Mutating a nanobody against a EutP/PduV family GTP-binding protein

Target, a EutP/PduV family GTP-binding protein from Enterococcaceae: MKKRILIVGPNQKHNILIAEAIEHTNRPIRKVANISYTDETIIVPSAYLESPWMHKHIISLQQNASKVLFLVPIPSSKKTYPPNFAHVLRVPVIGVAIYETKENRIAQQQMAKKILEEIGCTTQQVFLDLDNEEIRVFAEKIR

Starting nanobody, numbered sequentially along the chain: QVQLVESGGGLVQPGRSLRLSCAASGYTDGFDLMAWYRQAPGKQRELVASINFVDSTDYADSVKGRFTISRDNGKNTVYLQMNSLKPEDTAVYYCNVVSFDYWGQGTQVTVSS

Backbone model:
């Protein structure tokens, strides 16, 4: 039985963009307030990160996942994950920093690495531009 | 486990060139952000250049235009071409896969008359 990729992140547009790239379908994924299941993914609404008691729902979803993506916009304007949140999961967690601008990349890379480490993503880190080709290549390798 | 082996350092005169190599062995998952760092005596380690999995590159301002990072196609080897070397470039140079906390022993570059 094939398990899905669980997608978590504070920016729902990023969550959907990554999920659509993984799905390899032409059908757009609708933005909804609830947890969404696609053929290859589970998409957590970005609002779930805003409430500590909703974090338990994210944790329970890992039983349906083979791996989890923690998406992190860079620069980040505020903390959205609990410290070491990746450590409460038992499936592999990939920290995915998503750069929203091309300027000051060296400084942004340092910021991204610090944030990923704070949330517990220390063993697998990916650094992406918000760019269709980078996202496509990432999605193909992760499937 | 990833192992990183840096090579190509040495003593050179100002204005000359060196090419550093970093061979990664053991593992890559194809998402690697590969980077060169350097640390001069009494200074903090600084990021010099990086290259990502689609060959997009970034450079520190102090080396932009003089240094070039590149990657061998199909192999886990990253290069740093260092042209127009200055005494200020004297440092131990380290290769790092940014996602991993593995560092080699580094390779010494000394730019001196």
């Amino acid at each position: 039985m094939k398990k899905r990729i669980l997608i978590v992140g504070p920016n729902q547009k990023h969550n959907i963009l990554i999920a659509e790239a993984i799905e390899h379908t032409n059908r757009p994924i609708r933005k909804v307030a609830n947890i969404s299941y696609t053929d290859e993914t589970i998409i957590v609404p970005s609002a779930y990160l805003e409430s500590p008691w909703m974090h338990k729902h994210i944790i329970s979803l890992q039983q349906n996942a083979s791996k989890v993506l923690f998406l992190v916009p860079i620069p980040s304007s505020k903390k959205t994950y609990p410290p070491n949140f990746a450590h409460v999961l038992r499936v592999p967690v990939i920290g995915v920093a998503i750069y929203e601008t091309k300027e000051n990349r060296i400084a942004q890379q340092q910021m991204a690495k610090k944030i990923l480490e704070e949330i517990g993503c220390t063993t697998q880190q990916v650094f992406l531009d918000l760019d269709n080709e980078e996202i496509r290549v990432f999605a193909e390798k992760i499937r | 486990q990833v192992q990183l082996v840096e090579s190509g350092g040495g003593l050179v005169q100002p204005g000359r060139s060196l090419r550093l190599s970093c061979a990664a062995s053991g593992y890559t998952d194809g998402f690697d952000l590969m980077a060169w760092y350097r640390q001069a005596p009494g200074k903090q380690r600084e990021l010099v250049a990086s290259i990502n999995f689609v060959d997009s590159t970034d450079y520190a301002d102090s080396v932009k235009g003089r240094f070039t990072i590149s990657r061998d196609n199909g192999k886990n080897t990253v290069y740093l071409q260092m042209n127009s070397l200055k005494p200020e470039d004297t440092a131990v140079y380290y290769c790092n896969v940014v996602s991993f906390d593995y560092w080699g022993q580094g390779t010494q570059v000394t730019v001196s008359s």

All structures and outcomes here are computed predictions, and none has been measured.

1. For Ser99→Thr in the binder's CDR3, the model expects binding to hold. Ser99 rests against target Gln125 and hydrogen-bonds to its backbone. Threonine, also small and polar, keeps the packing, and a bond from its own backbone to target Lys113 takes the place of the old one. The starting design remains the reference, on which variants are built until one beats it.

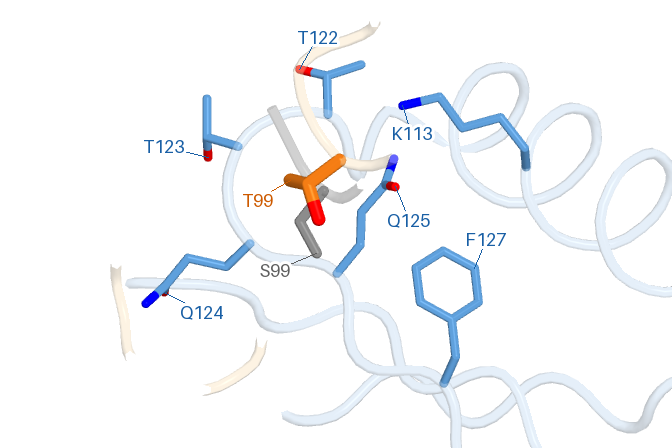
Ser99→Thr, with the old side chain gray, the new one orange and target residues, including Lys113 and Gln125, blue. In every panel, a dashed line is a polar contact in that particular model; the text counts only contacts that most of the models share.

2. The thing to know about Asp29→Gly in CDR1 with Asp58→Ser in CDR2 is that the pair leaves predicted binding about the same. Glycine gives up a hydrogen bond to target Gln124, while Ser58 still leans on target Arg105. Neither carboxylate seems essential at this stage, and the reference stays.

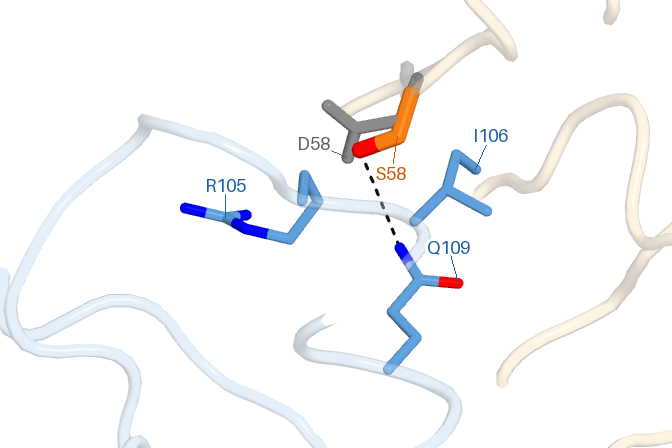
Asp58→Ser beside target Arg105, Ile106 and Gln109.

3. With Ser99→Asp in place, the binder is predicted to fall far short of the reference. The model cannot place this variant reliably, so its contacts are unknown. Since threonine is tolerated, the likely trouble is a negative charge where the serine meets the backbone of target Gln125.

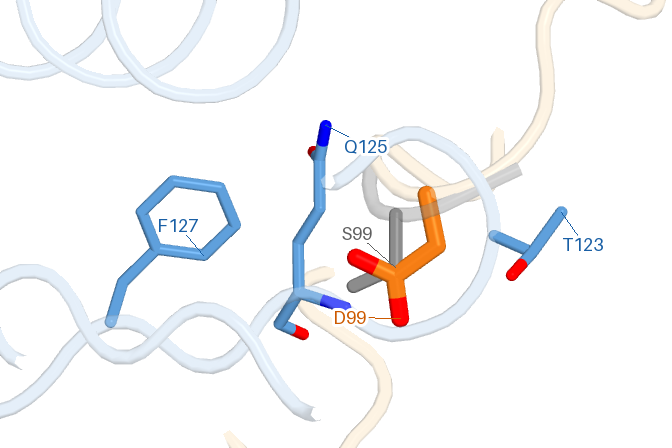
Ser99→Asp beside target Thr123, Gln125 and Phe127.

4. For Phe31→Gln in CDR1 with Ser50→Gln in CDR2, computed binding is lower. Phe31 sits against target Val126, Phe138, Lys141 and Ile142, a largely hydrophobic patch, while Ser50 only grazes target Gln109. No dependable structure emerges. A polar amide on that patch could be responsible, as could crowding at position 50.

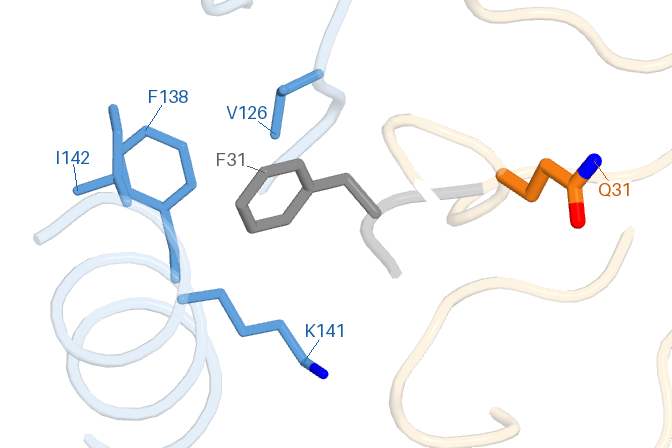
Phe31→Gln, overlaid on the reference pose, with target Val126, Phe138, Lys141 and Ile142.

5. As for Phe31→Asp with Asp58→Ser, the binder ends up with far worse predicted binding. Its placement is uncertain, but Ser58, next to target Arg105, is tolerated in variant 2. Suspicion therefore falls on Asp31, because burying a charge against hydrophobic residues is costly.

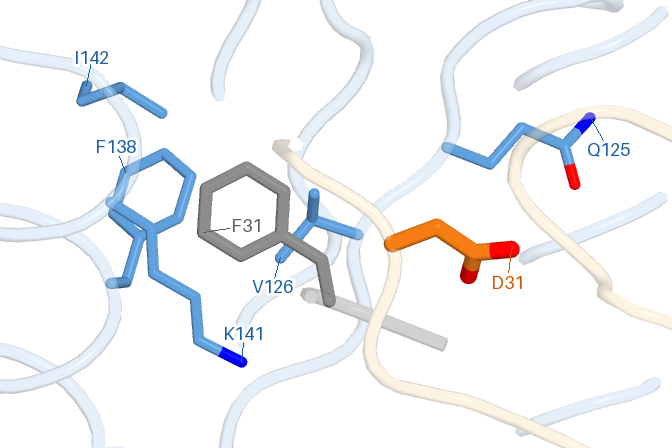
Phe31→Asp beside target Val126, Phe138, Lys141 and Ile142.

6. Gly30→Lys with Leu33→Ile, both in CDR1, makes modelled binding weaker. In the reference, Gly30 brushes target Lys141 and Leu33 lies against target Gln109 and Phe127. The variant has no trustworthy pose. Repulsion between lysines, lost glycine flexibility and isoleucine's different branching are all plausible causes that cannot be separated here.

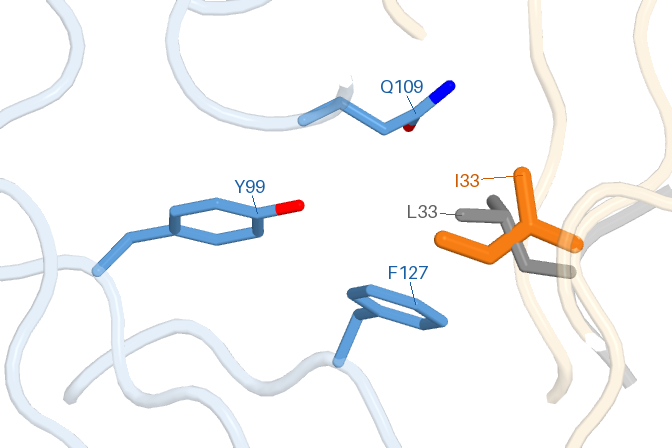
Leu33→Ile beside target Tyr99, Gln109 and Phe127.

7. For Val98→Phe with Ser99→Thr in CDR3, the model expects binding to rise. Phe98 keeps valine's contacts with target Lys113 and Phe127, including the backbone hydrogen bond to Lys113, and also reaches target Gln109 and Gln110. Thr99 contacts target Lys113, Thr123 and Gln125, and binder Asp58 gains a hydrogen bond to target Gln109. Because Thr99 alone is neutral, the broader coverage of the ring probably drives the gain. Both mutations enter the new reference.

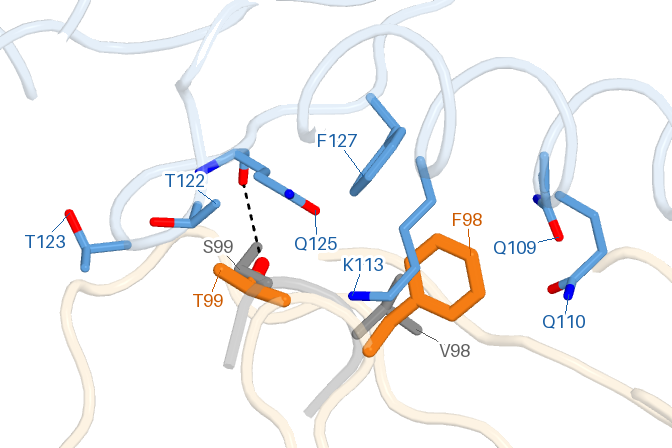
Val98→Phe and Ser99→Thr beside target Gln109, Gln110, Lys113, Gln125 and Phe127.

8. The thing to know about Phe98→Asn is that it weakens the predicted interaction. Of the ring's target partners, asparagine retains only Phe127, and binder Thr99 slips off target Gln125. A short polar side chain apparently cannot span the target's helix and strand as phenylalanine does.

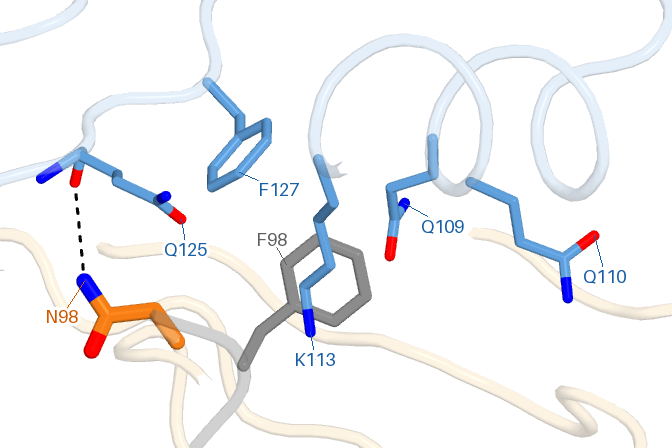
Phe98→Asn beside target Gln109, Gln110, Lys113 and Phe127.

9. With Leu33→Tyr in place, the binder badly underperforms the reference in the model. Leucine fits against target Phe127, whereas the tyrosine variant finds no convincing arrangement. There may be too little room for a rigid ring and its hydroxyl.

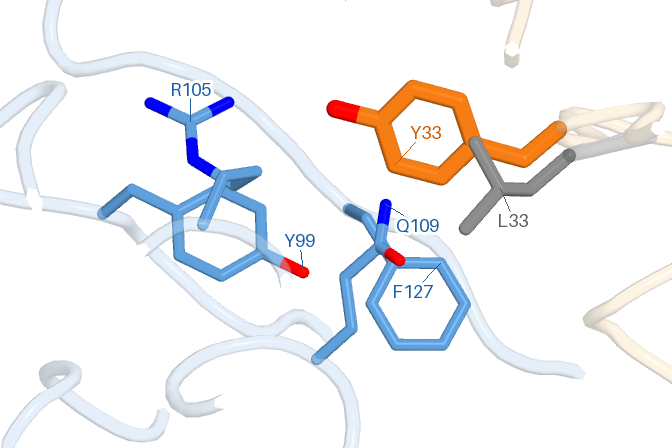
Leu33→Tyr beside target Tyr99, Arg105, Gln109 and Phe127.

10. For Phe53→Val in CDR2, predicted binding is much lower. Phe53 nestles among target Leu128, Val137 and Phe138. The new contacts cannot be read with confidence, but valine, although hydrophobic, is probably too short to fill that space.

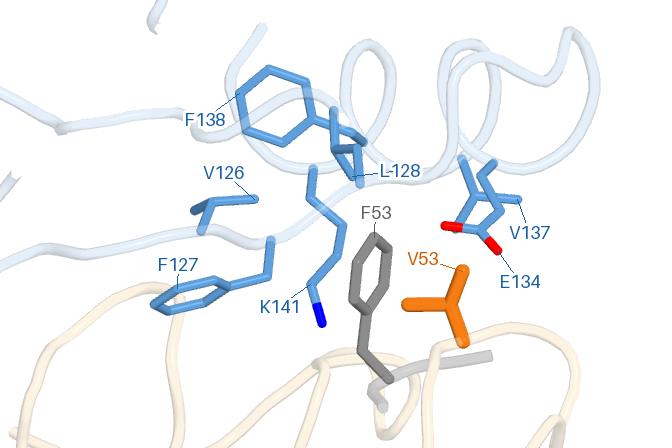
Phe53→Val beside target Leu128, Val137 and Phe138.

11. As for Phe31→Met, the binder ends up binding far better in the prediction. Methionine touches the same target residues as the ring: Val126, Phe138, Lys141 and Ile142. Elsewhere, binder Asp101 gains a salt bridge to target Lys113. A flexible hydrophobic chain may settle into the patch more comfortably, though the contacts hardly explain so large a gain. This variant becomes the reference.

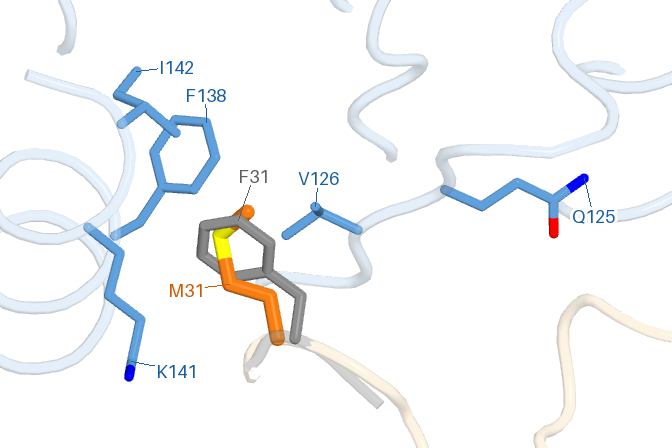
Phe31→Met beside target Val126, Phe138, Lys141 and Ile142.

12. Phe100→Arg in CDR3 makes computed binding weaker. Both side chains only skim target Lys113, so the contacts offer no clear explanation. A positive charge near that lysine could contribute, as could a change in the loop's own packing.

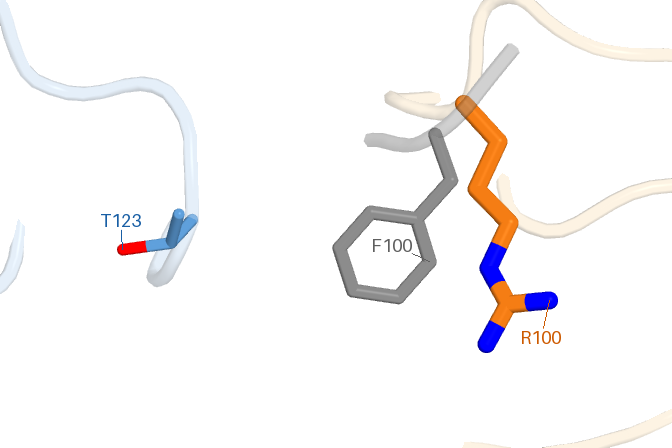
Phe100→Arg near target Thr123.

13. For Ser56→Asp in CDR2, the model expects little change in binding. A hydrogen bond to target Lys102 gives way to a salt bridge with target Arg105, and some contacts form elsewhere. However, the carboxylate also sits near target Asp129 and Glu134, so attraction and repulsion may cancel. The reference keeps Ser56.

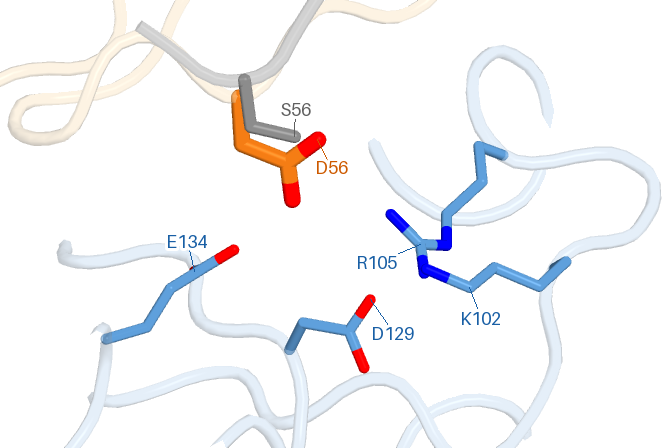
Ser56→Asp among target Lys102, Arg105, Asp129 and Glu134.

14. The thing to know about Ser50→Gly is that it greatly weakens the modelled interaction. In the current reference, Ser50 hydrogen-bonds to target Gln109, and the glycine variant cannot be positioned reliably. Removing the hydroxyl probably costs that bond, and glycine may also loosen the base of CDR2.

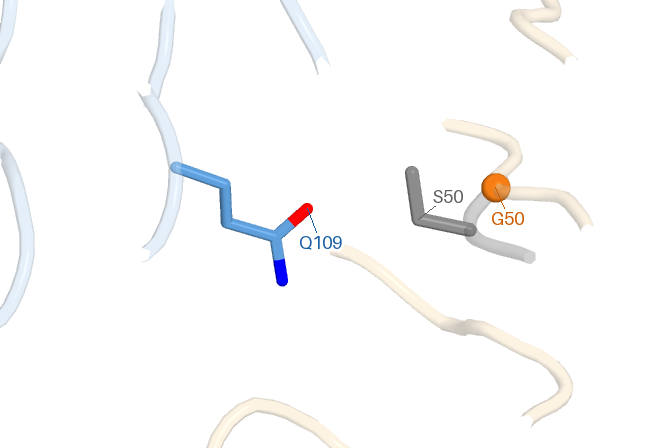
Ser50→Gly beside target Gln109.

15. With Phe100→Tyr in place, the binder is predicted to trail the reference. Tyrosine keeps the glancing contact with target Lys113 and adds another with target Thr123, which does not account for the loss. Since arginine also does worse, the position may prefer a wholly nonpolar side chain.

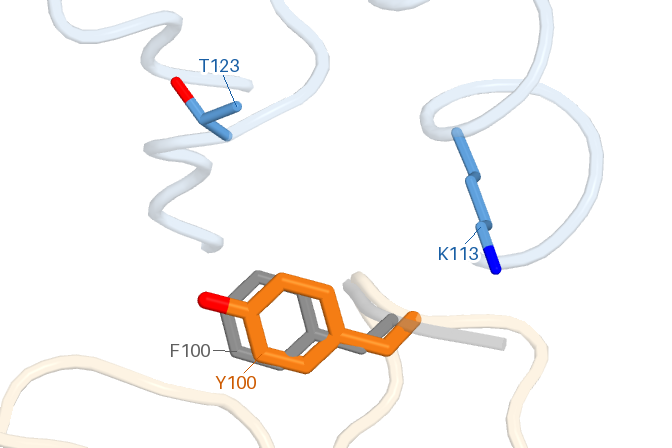
Phe100→Tyr near target Lys113 and Thr123.

16. For Asp29→Phe, predicted binding is higher. Asp29 by now makes only faint contact with target Gln124, whereas the ring lies across target Ile94, Gln124 and Val126. Binder Leu33 regains contact with target Gln109, while binder Asp101 loses its salt bridge. Covering more hydrophobic strand surface, which neither aspartate nor glycine can do, seems to outweigh that loss. Phe29 joins the reference.

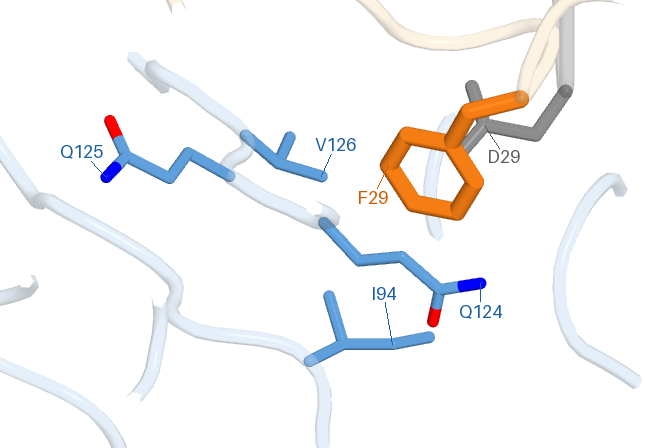
Asp29→Phe beside target Ile94, Gln124 and Val126.

17. As for Asn52→Gly in CDR2, the binder ends up with worse computed binding. Asn52 hydrogen-bonds to both target Glu134 and the backbone of target Phe127, while glycine makes no lasting contact. The amide appears to be a useful polar link between strand and helix.

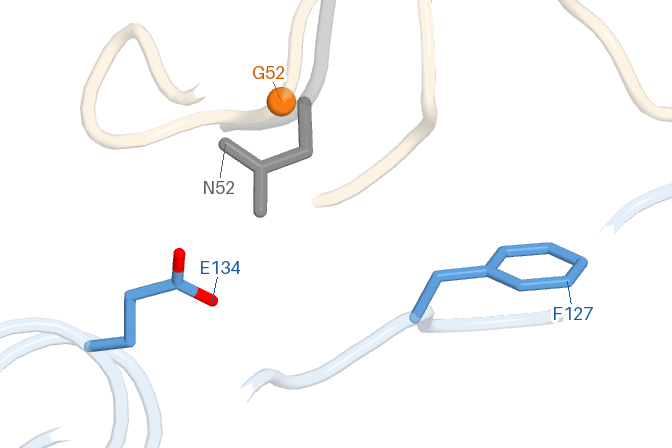
Asn52→Gly beside target Phe127 and Glu134.

18. Phe53→Val, now made in the updated reference, makes predicted binding far weaker. Phenylalanine contacts target Val126, Leu128, Val137, Phe138 and Lys141, and valine keeps only Lys141. Other contacts shift, with binder Val54 reaching target Leu128 and binder Met31 leaving target Lys141, but nothing seems to replace the ring.

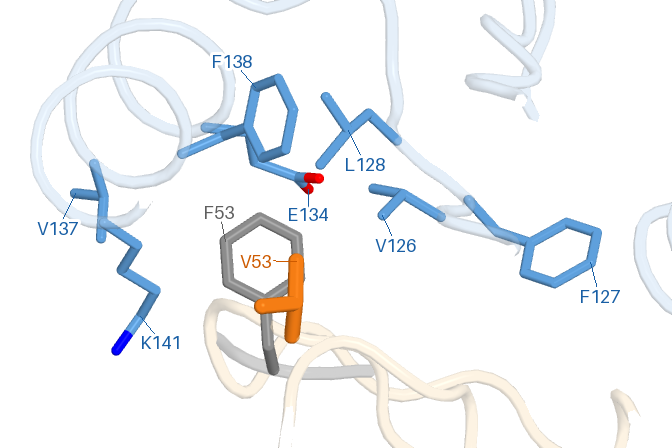
Phe53→Val beside target Val126, Leu128, Val137, Phe138 and Lys141.

The best design overall is variant 16, which carries Asp29→Phe, Phe31→Met, Val98→Phe and Ser99→Thr and is predicted to bind far better than the starting nanobody.

Final sequence: QVQLVESGGGLVQPGRSLRLSCAASGYTFGMDLMAWYRQAPGKQRELVASINFVDSTDYADSVKGRFTISRDNGKNTVYLQMNSLKPEDTAVYYCNVFTFDYWGQGTQVTVSS

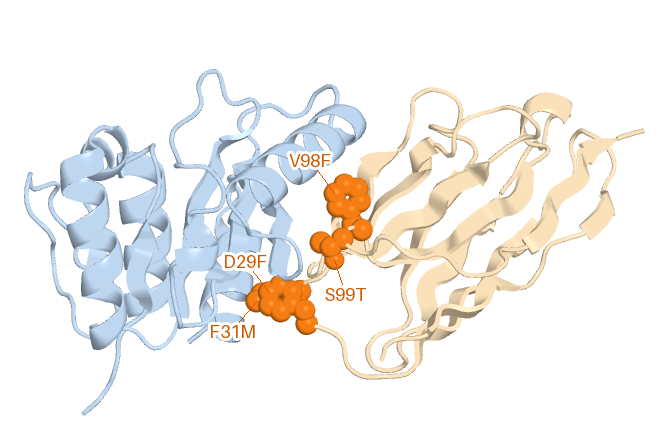
The final complex, with the target pale blue, the binder pale orange and the side chains that differ from the start as orange spheres.

Against this target, the predictions favor well-fitted hydrophobic side chains on the surface around target Val126, Leu128, Phe138 and Ile142. On the binder, that means phenylalanine at 29 and 53 and flexible methionine at 31. Another phenylalanine at 98 spans target Phe127 and the helix bearing Gln109 and Lys113, with binder Leu33 also against Phe127. Small polar side chains support this packing, as binder Ser50 and Asn52 supply hydrogen bonds. There is some latitude at binder position 99 (serine or threonine), at 56 (serine or aspartate) and, at least in the starting design, at 58.

The predictions argue against shrinking binder position 53, putting glycine at 50 or 52, and placing tyrosine at 33 or aspartate at 99. They also disfavor asparagine at 98, arginine or tyrosine at 100, and probably polar or charged side chains at 31.